Engineer: A phenylalanine sits one helical turn from a tryptophan at the binding site of this target, an ArsR family transcriptional regulator from Mycobacteriales.

The target sequence is: MSGREELLDLADRWAGLFKLLGDPTRLRLLAVMHHRAPGTATVTDLAEATGVRVATASAALRAMEAAGVVSGERVGREVRYTLDNSRIHDVLHHVGFSHDSYSHESLD

Our first template, an 89-residue minibinder, is: SERLRREARRALEEIERDFREAERLPGAEEAAEVFAYGRDLVRNAREAFEADVNEGTFLALRAAVMASKLFIREFRELLRRLERRARGS

This is the structural model for those sequences.
């Protein structure tokens, strides 16, 4: 792979990530999911924690699931969501969940 | 709170410097669109934080800054690898 091709590949990957993170509703939902144990957050939990309407949270979560960013698992009558993207995980990890200054209990 | 504003100002100053330095490197023009997306992400997160200072908008700002720092780090690492490859050839 040429150096120019490698630069363009890097640019494409990060452009996609920046666009995803630029949606404040999606970003807030992802941040709350990152704080929660995998597979524990329902649509209602996420809507309440982020202050958005349930319908808005539901639509955003379905779009992110279709894009491969989160995965939903049906548990009874509920769907529970897990963050399922390594780069987004790394961003959120570096922001505050690996450092004492901003433990997960300080997200509020 | 005033703590959040202070931390936000520091992070914003750092990432602006990081962008300016990285954008001057060879090859940055071919990545100009992704630099613009990163700058837009940070700008939009800053504006949201300034409009409503709370933990959620602060988190969004930190995520924008960190994503941009990680991009810049990967960009610099790629340039170093390409430079070594050119010299070793």
């Amino acid at each position: 792979m040429s150096g120019r091709e490698e630069l363009l590949d890097l640019a494409d990957r990060w452009a996609g990530l920046f666009k995803l993170l630029g949606d404040p509703t999606r970003l807030r939902l992802l941040a709350v999911m990152h704080h929660r144990a995998p597979g524990t957050a329902t649509v209602t939990d996420l809507a309440e924690a982020t202050g958005v309407r349930v319908a808005t949270a539901s639509a955003a979560l379905r779009a992110m699931e279709a894009a491969g960013v989160v995965s939903g698992e049906r548990v009874g009558r509920e769907v529970r969501y897990t963050l399922d993207n390594s780069r987004i995980h790394d961003v959120l990890h570096h922001v505050g969940f690996s450092h004492d200054s901003y433990s997960h209990e300080s997200l509020d | 709170s005033e703590r959040l504003r202070r931390e936000a100002r520091r992070a914003l100053e750092e990432i602006e410097r990081d962008f300016r330095e990285a954008e001057r490197l060879p090859g940055a023009e071919e990545a100009a669109e992704v630099f613009a997306y990163g700058r837009d992400l940070v700008r939009n997160a800053r504006e949201a934080f300034e409009a409503d200072v709370n933990e959620g908008t602060f988190l969004a700002l930190r995520a924008a800054v960190m994503a941009s720092k990680l991009f810049i780090r990967e960009f610099r690492e790629l340039l170093r690898r390409l430079e070594r490859r050119a010299r070793g050839s």

How do they meet?

Analyst: The binder's second and third helices lie across that aromatic pair, the target's Phe18 and Trp14. All structures and outcomes here are computed, not measured, and real binding may differ. Each candidate is made from the template, the best design so far, and compared with it.

Engineer: Does F71M disrupt the binder's association with the target?

Analyst: No, predicted association is about the same. On the third helix, methionine covers the target's Trp14 and Phe18 as phenylalanine does, so a flexible hydrophobic chain seems able to stand in for the ring. A tie leaves the template unchanged.

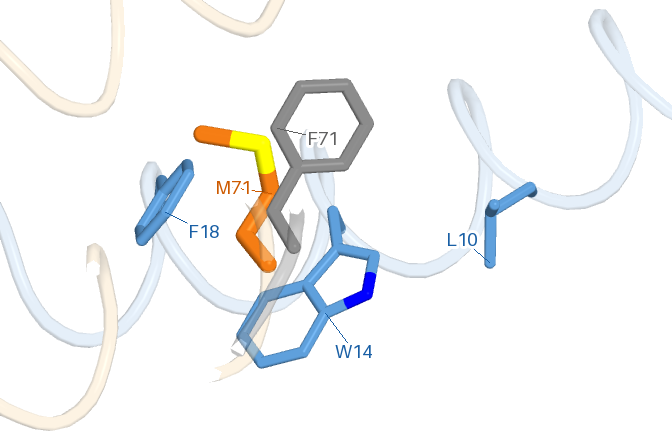
F71M is shown with the old side chain in gray, the new in orange, and target residues Leu10, Trp14 and Phe18 in blue. Each close-up shows one of several predicted models, with close polar atoms joined by dashes; some don't hold up in repeat predictions, and the text doesn't count them.

Engineer: Rate V34F with A67V as a modification to binding.

Analyst: Very harmful, by the prediction. On the second helix, Phe34 keeps valine's contacts with the target's Ala11, Ala15 and Phe18 but loses Trp14. On the third, Val67 extends beyond the target's Phe18 to Trp14, Leu17, Leu21 and Val91. The added bulk may crowd this patch, though neither edit can be blamed alone.

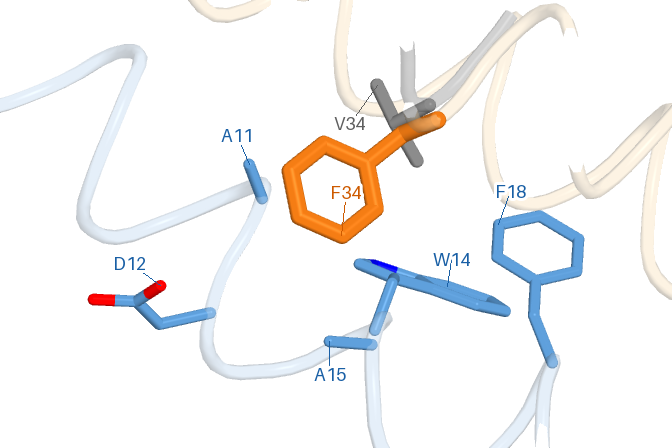
V34F is shown beside target residues Ala11, Trp14, Ala15 and Phe18.

Engineer: How does the E7D candidate fare against the template?

Analyst: It is predicted to fare about equally. This first-helix position makes no lasting contact with the target as either glutamate or aspartate, and the charge is preserved.

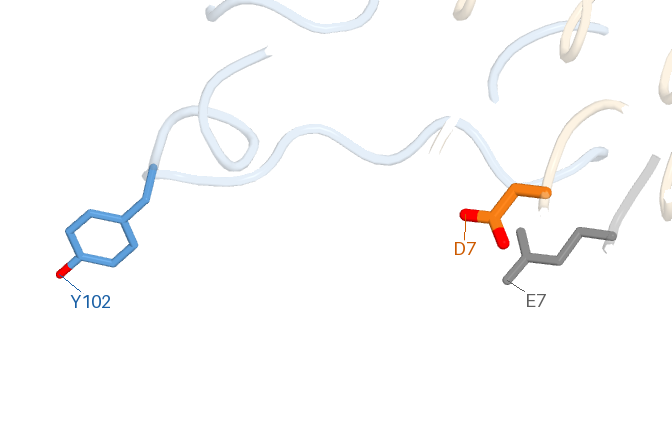
E7D is shown with the target's Tyr102.

Engineer: Is G38I bad news for binding?

Analyst: Yes, the prediction is bad news. The second helix's Gly38 only grazes the target's Phe18, whereas isoleucine presses against it. Some contacts appear elsewhere, but the binder's Tyr37 loses the target's Phe18, and its Leu41 loses the target's Leu21. A branched side chain may prop the helix out of position.

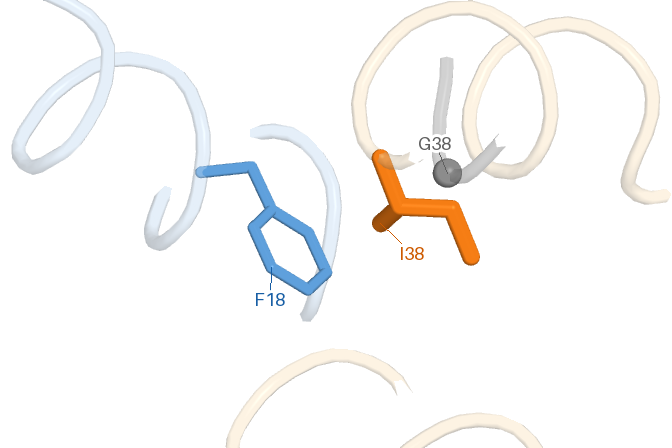
G38I is shown next to the target's Phe18.

Engineer: Is L70Y predicted to strengthen or weaken binding?

Analyst: Neither; predicted binding stays about the same. Tyrosine keeps this third-helix leucine's contacts with the target's Trp14 and Val91, reaches Asp90 and hydrogen-bonds to His94. That bond may merely repay the cost of taking polar groups out of water.

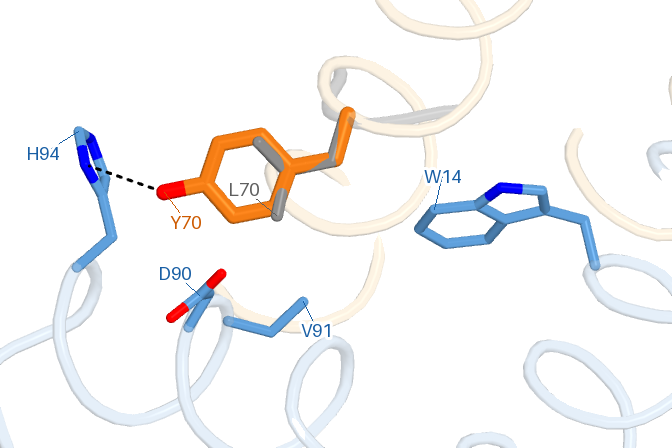
L70Y is shown among target residues Trp14, Asp90, Val91 and His94.

Engineer: Does E74L disrupt association?

Analyst: Yes, modelled association is disrupted. The third helix's Glu74 rests against the target's Leu10 and Trp14, hydrogen-bonds to that tryptophan and forms a salt bridge with Arg87. Leucine retains only nonpolar contact with Trp14. The spot appears to suit a carboxylate, which can satisfy both an indole NH and a positive charge.

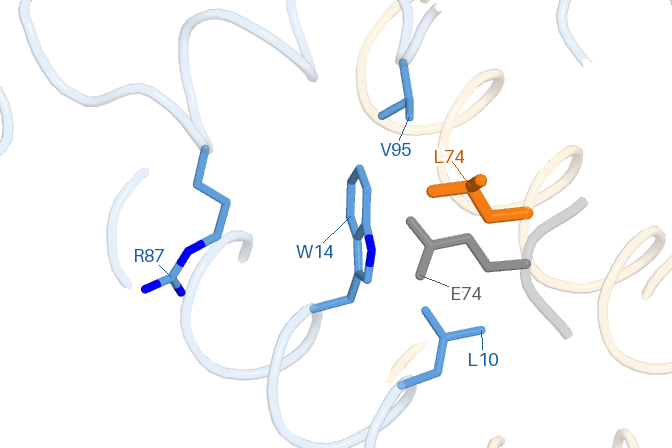
E74L is shown with target residues Leu10, Trp14 and Arg87.

Engineer: How would you rate G38S together with F75L?

Analyst: Neutral, the prediction suggests. The binder's Ser38 meets the target's Phe18 more fully than glycine, while Leu75 on the third helix only skims the target's Leu7 and Leu10, which phenylalanine covers. Contacts with the target's Arg4 and Ala15 also loosen. Both edits could be harmless, or their effects could cancel.

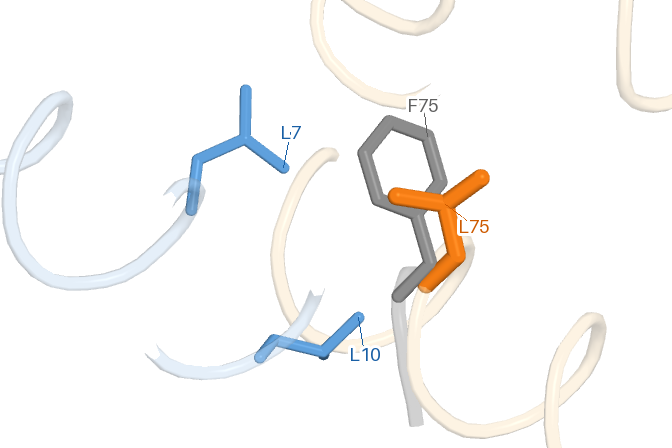
F75L is shown beside the target's Leu7 and Leu10.

Engineer: How does L82R fare?

Analyst: About equally, as modelled. Near the end of the third helix, either side chain lies against the target's Gly3, and this edge position probably leaves arginine's charge in water. The binder's Glu30 loses its salt bridge to the target's Arg4 at no evident cost.

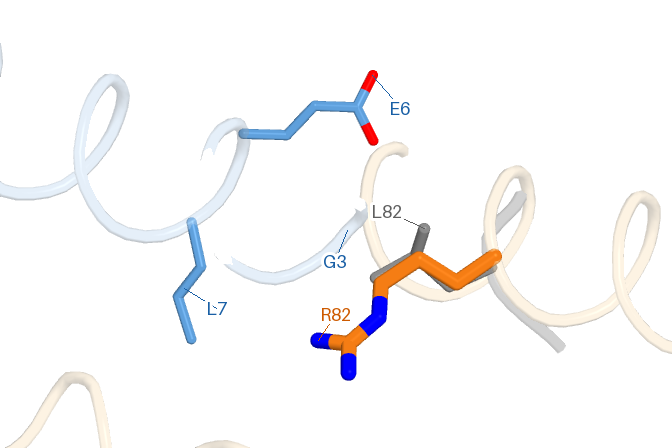
L82R is shown near target residues Gly3, Glu6 and Leu7.

Engineer: Is G38L with A60S bad news for binding?

Analyst: Yes, it is predicted to be very bad news. The binder's Leu38 leans on the target's Phe18, while its Val34 loses the target's Trp14 and Ala15, and its Tyr37 also loses Ala15. On the third helix, Ser60 brushes the target's Leu27, as alanine does, and also Pro24. The resemblance to G38I suggests crowding at position 38, but this candidate does not separate the edits.

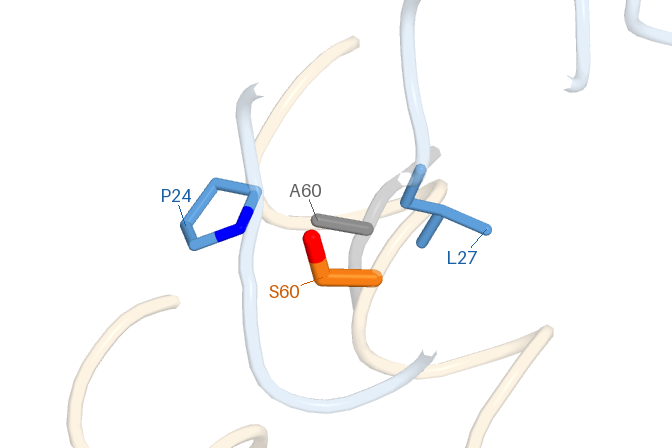
A60S is shown with the target's Pro24 and Leu27.

Engineer: Is Y37A with G38A predicted to strengthen or weaken binding?

Analyst: Predicted to strengthen it, so both edits enter the template. The binder's Tyr37 spans the target's Ala15, Phe18 and Lys19, whereas Ala37 scarcely reaches Phe18. Meanwhile the new methyl at binder position 38 settles against that ring. Small side chains may let the helix seat more comfortably, and alanine favors a helix more than glycine does, but the credit belongs to the pair.

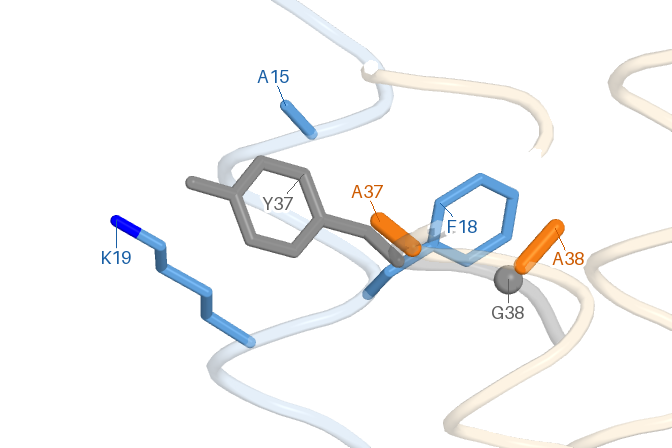
Y37A and G38A are shown facing target residues Ala15, Phe18 and Lys19.

Engineer: Does A63R disrupt the new template's association with the target?

Analyst: No, predicted association is essentially unaffected. The third helix's Ala63 lightly touches the target's Val91 and Val95, while arginine stretches to Phe97. Among other shifts, the binder's Met66 gains the target's Val95 and its Arg62 loses that residue, so gains and losses may balance.

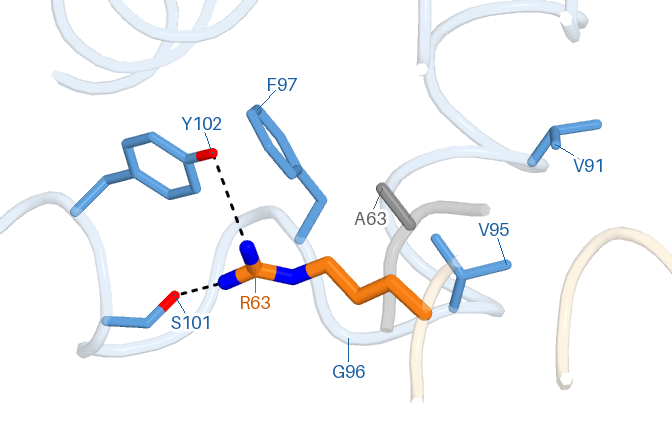
A63R is shown with target residues including Val91, Val95 and Phe97.

Engineer: Rate A63G as a modification to binding.

Analyst: Harmful, according to the prediction. Glycine has the same faint contact with the target's Val91 and Val95 as alanine, so the contacts do not explain it. Its flexibility may destabilize a helix that alanine and arginine both support.

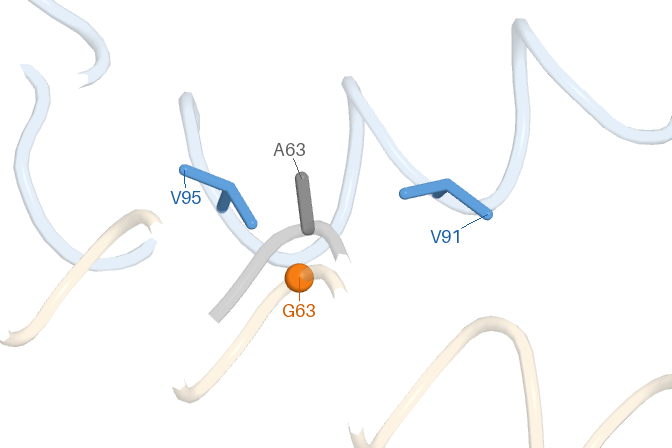
A63G is shown beside the target's Val91 and Val95.

Engineer: How does the candidate with R62S and M66H fare?

Analyst: It is predicted to fare worse. On the third helix, Arg62 lies along the target's Val95 and hydrogen-bonds to its backbone and to Ser98; serine makes neither bond. His66 keeps methionine's contact with the target's His94 but drops Val91. The pose shifts too, and the binder's Glu74 loses its salt bridge to the target's Arg87. Either edit could contribute.

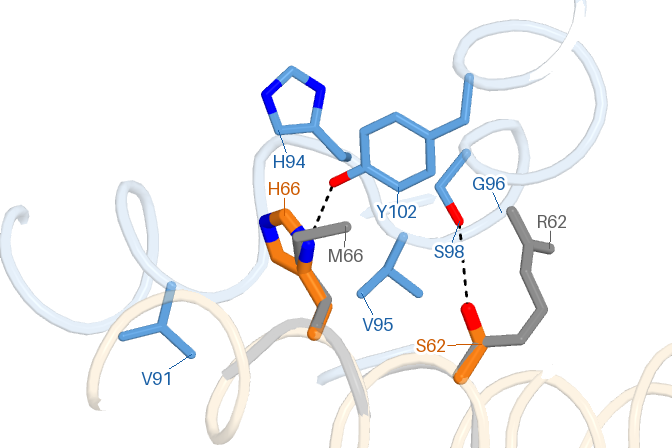
R62S and M66H are shown near target residues Val91, His94, Val95 and Ser98, with the old binder laid onto the new pose.

Engineer: Is R62A alone bad news?

Analyst: Yes, bad news for predicted binding. Alanine still touches the target's Val95 but cannot form arginine's hydrogen bonds to that backbone and Ser98. A new salt bridge from the binder's Glu74 to the target's Arg13 does not compensate, which suggests that long polar reach matters at position 62.

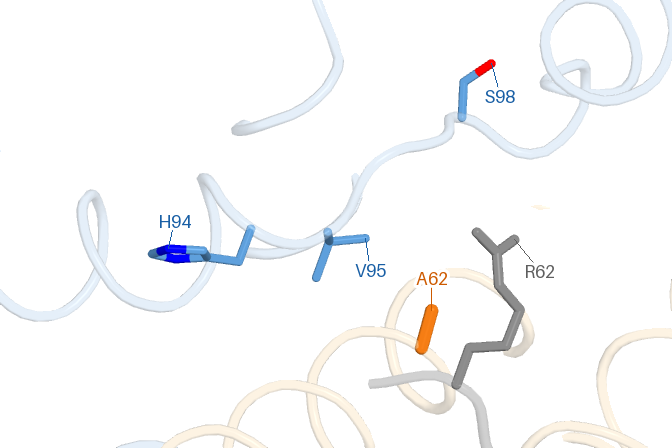
R62A is shown with target residues His94, Val95 and Ser98.

Engineer: Is V34G predicted to strengthen or weaken binding?

Analyst: Predicted to strengthen it, and this candidate becomes the template. Valine contacts the target's Ala11, Trp14, Ala15 and Phe18, while glycine just grazes Ala11 and Phe18. However, the binder's Glu30 now reaches the target's Leu7, and its Ala37 the target's Ala15. Removing the side chain probably lets the helix approach more closely, even though the binder's Glu33 ends up near the target's like-charged Asp12.

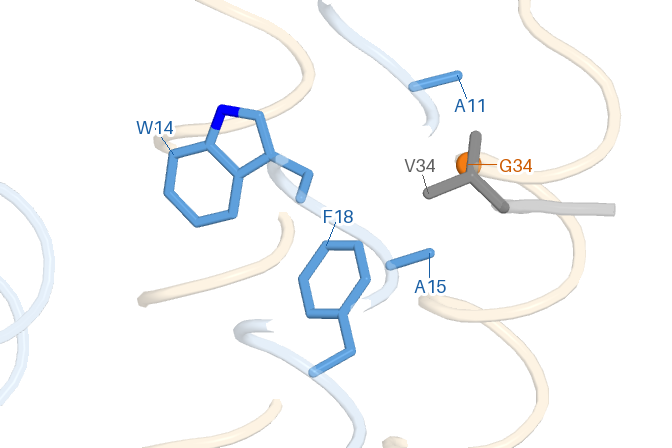
V34G is shown opposite target residues Ala11, Trp14, Ala15 and Phe18.

Engineer: Does L59F disrupt association?

Analyst: No, predicted association is promoted, and the edit joins the template. Early in the third helix, leucine contacts only the target's Val95, whereas phenylalanine spans Leu27, Ala31 and Val95. The broader ring appears to fill a hydrophobic patch that has room to spare.

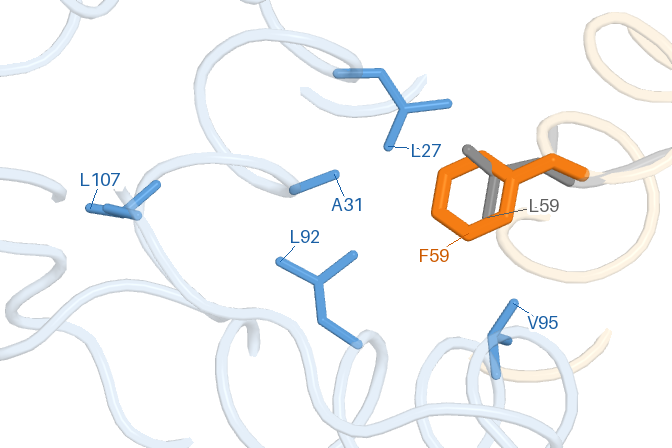
L59F is shown among target residues including Leu27, Ala31 and Val95.

Engineer: How would you rate L41W?

Analyst: Neutral, as predicted. On the second helix, tryptophan keeps leucine's contacts with the target's Phe18 and Leu21 and adds Gly22. There seems to be space for it, but leucine may already cover the useful surface.

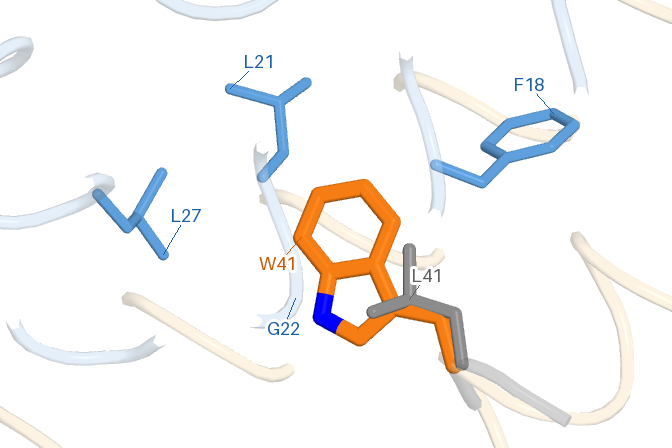
L41W is shown beside target residues Phe18, Leu21 and Gly22.

Engineer: How does E30D with L82H fare against the template?

Analyst: About equally, in the prediction. On the second helix, Asp30 preserves glutamate's salt bridge to the target's Arg4 and its contact with Leu7. The binder's His82 keeps leucine's contacts with the target's Gly3 and Leu7 and adds a hydrogen bond to Glu6. At this edge, competition from water may make that bond worth little.

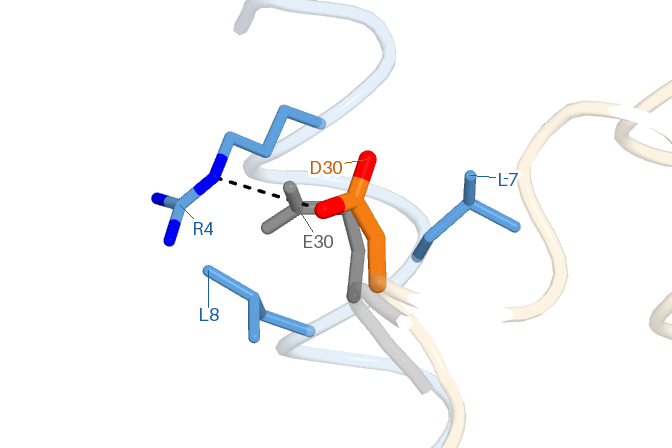
E30D is shown with target residues Arg4, Leu7 and Leu8.

Engineer: Is L70W bad news for binding?

Analyst: Yes, it is expected to be bad news. Tryptophan retains leucine's contacts with the target's Trp14, Asp90 and Val91 and adds His94, so contacts alone do not account for the decline. Since an earlier template tolerates tyrosine here, the larger double ring may be an awkward fit.

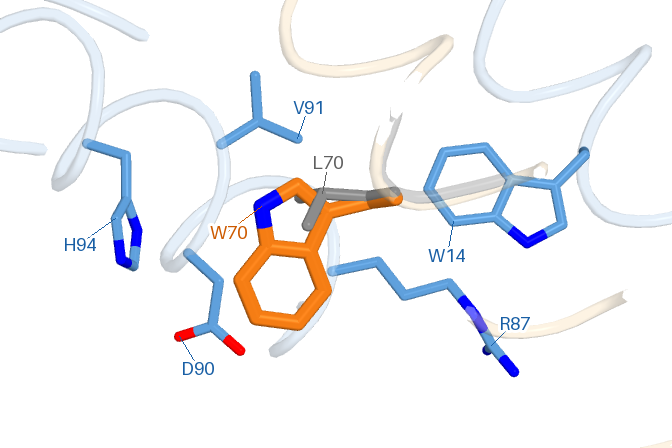
L70W is shown among target residues Trp14, Asp90, Val91 and His94.

Engineer: Which candidate is best overall?

Analyst: The one carrying V34G, Y37A, G38A and L59F. Its predicted binding is far better than the starting design's, and its interface is modelled with confidence.

Its sequence is: SERLRREARRALEEIERDFREAERLPGAEEAAEGFAAARDLVRNAREAFEADVNEGTFFALRAAVMASKLFIREFRELLRRLERRARGS

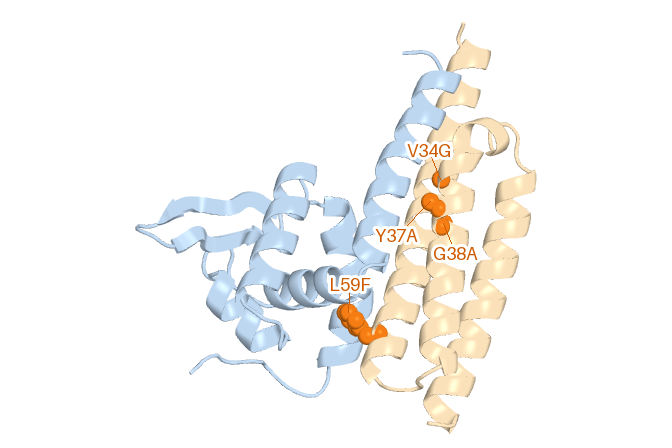
The whole complex is shown with the target in pale blue, the binder in pale orange and the side chains that differ from the start as orange spheres.

Engineer: What does this target want from a binder?

Analyst: The predictions favor small residues where the second helix passes the target's Ala11, Ala15 and Phe18: glycine at binder position 34, and alanines at 37 and 38, judged as a pair. They favor a larger ring at 59, where phenylalanine links the target's Leu27, Ala31 and Val95. The binder's Leu41, Leu70 and Phe71 supply hydrophobic cover around the target's Trp14 and Phe18, with some latitude in shape.

Among the binder's polar residues, they favor Glu74, facing the target's Trp14 and Arg87, and Arg62, reaching the backbone of the target's Val95. Binder positions 30 and 82, at the edge, appear more forgiving.

They argue against bulky branched residues at binder position 38, enlarging 34 and 67 together, glycine at 63, tryptophan at 70, and removing the charged side chains at 62 or 74. Added contact alone is a poor guide: the predicted fit is best when the binder stays small where the helices come close and grows where the target leaves room.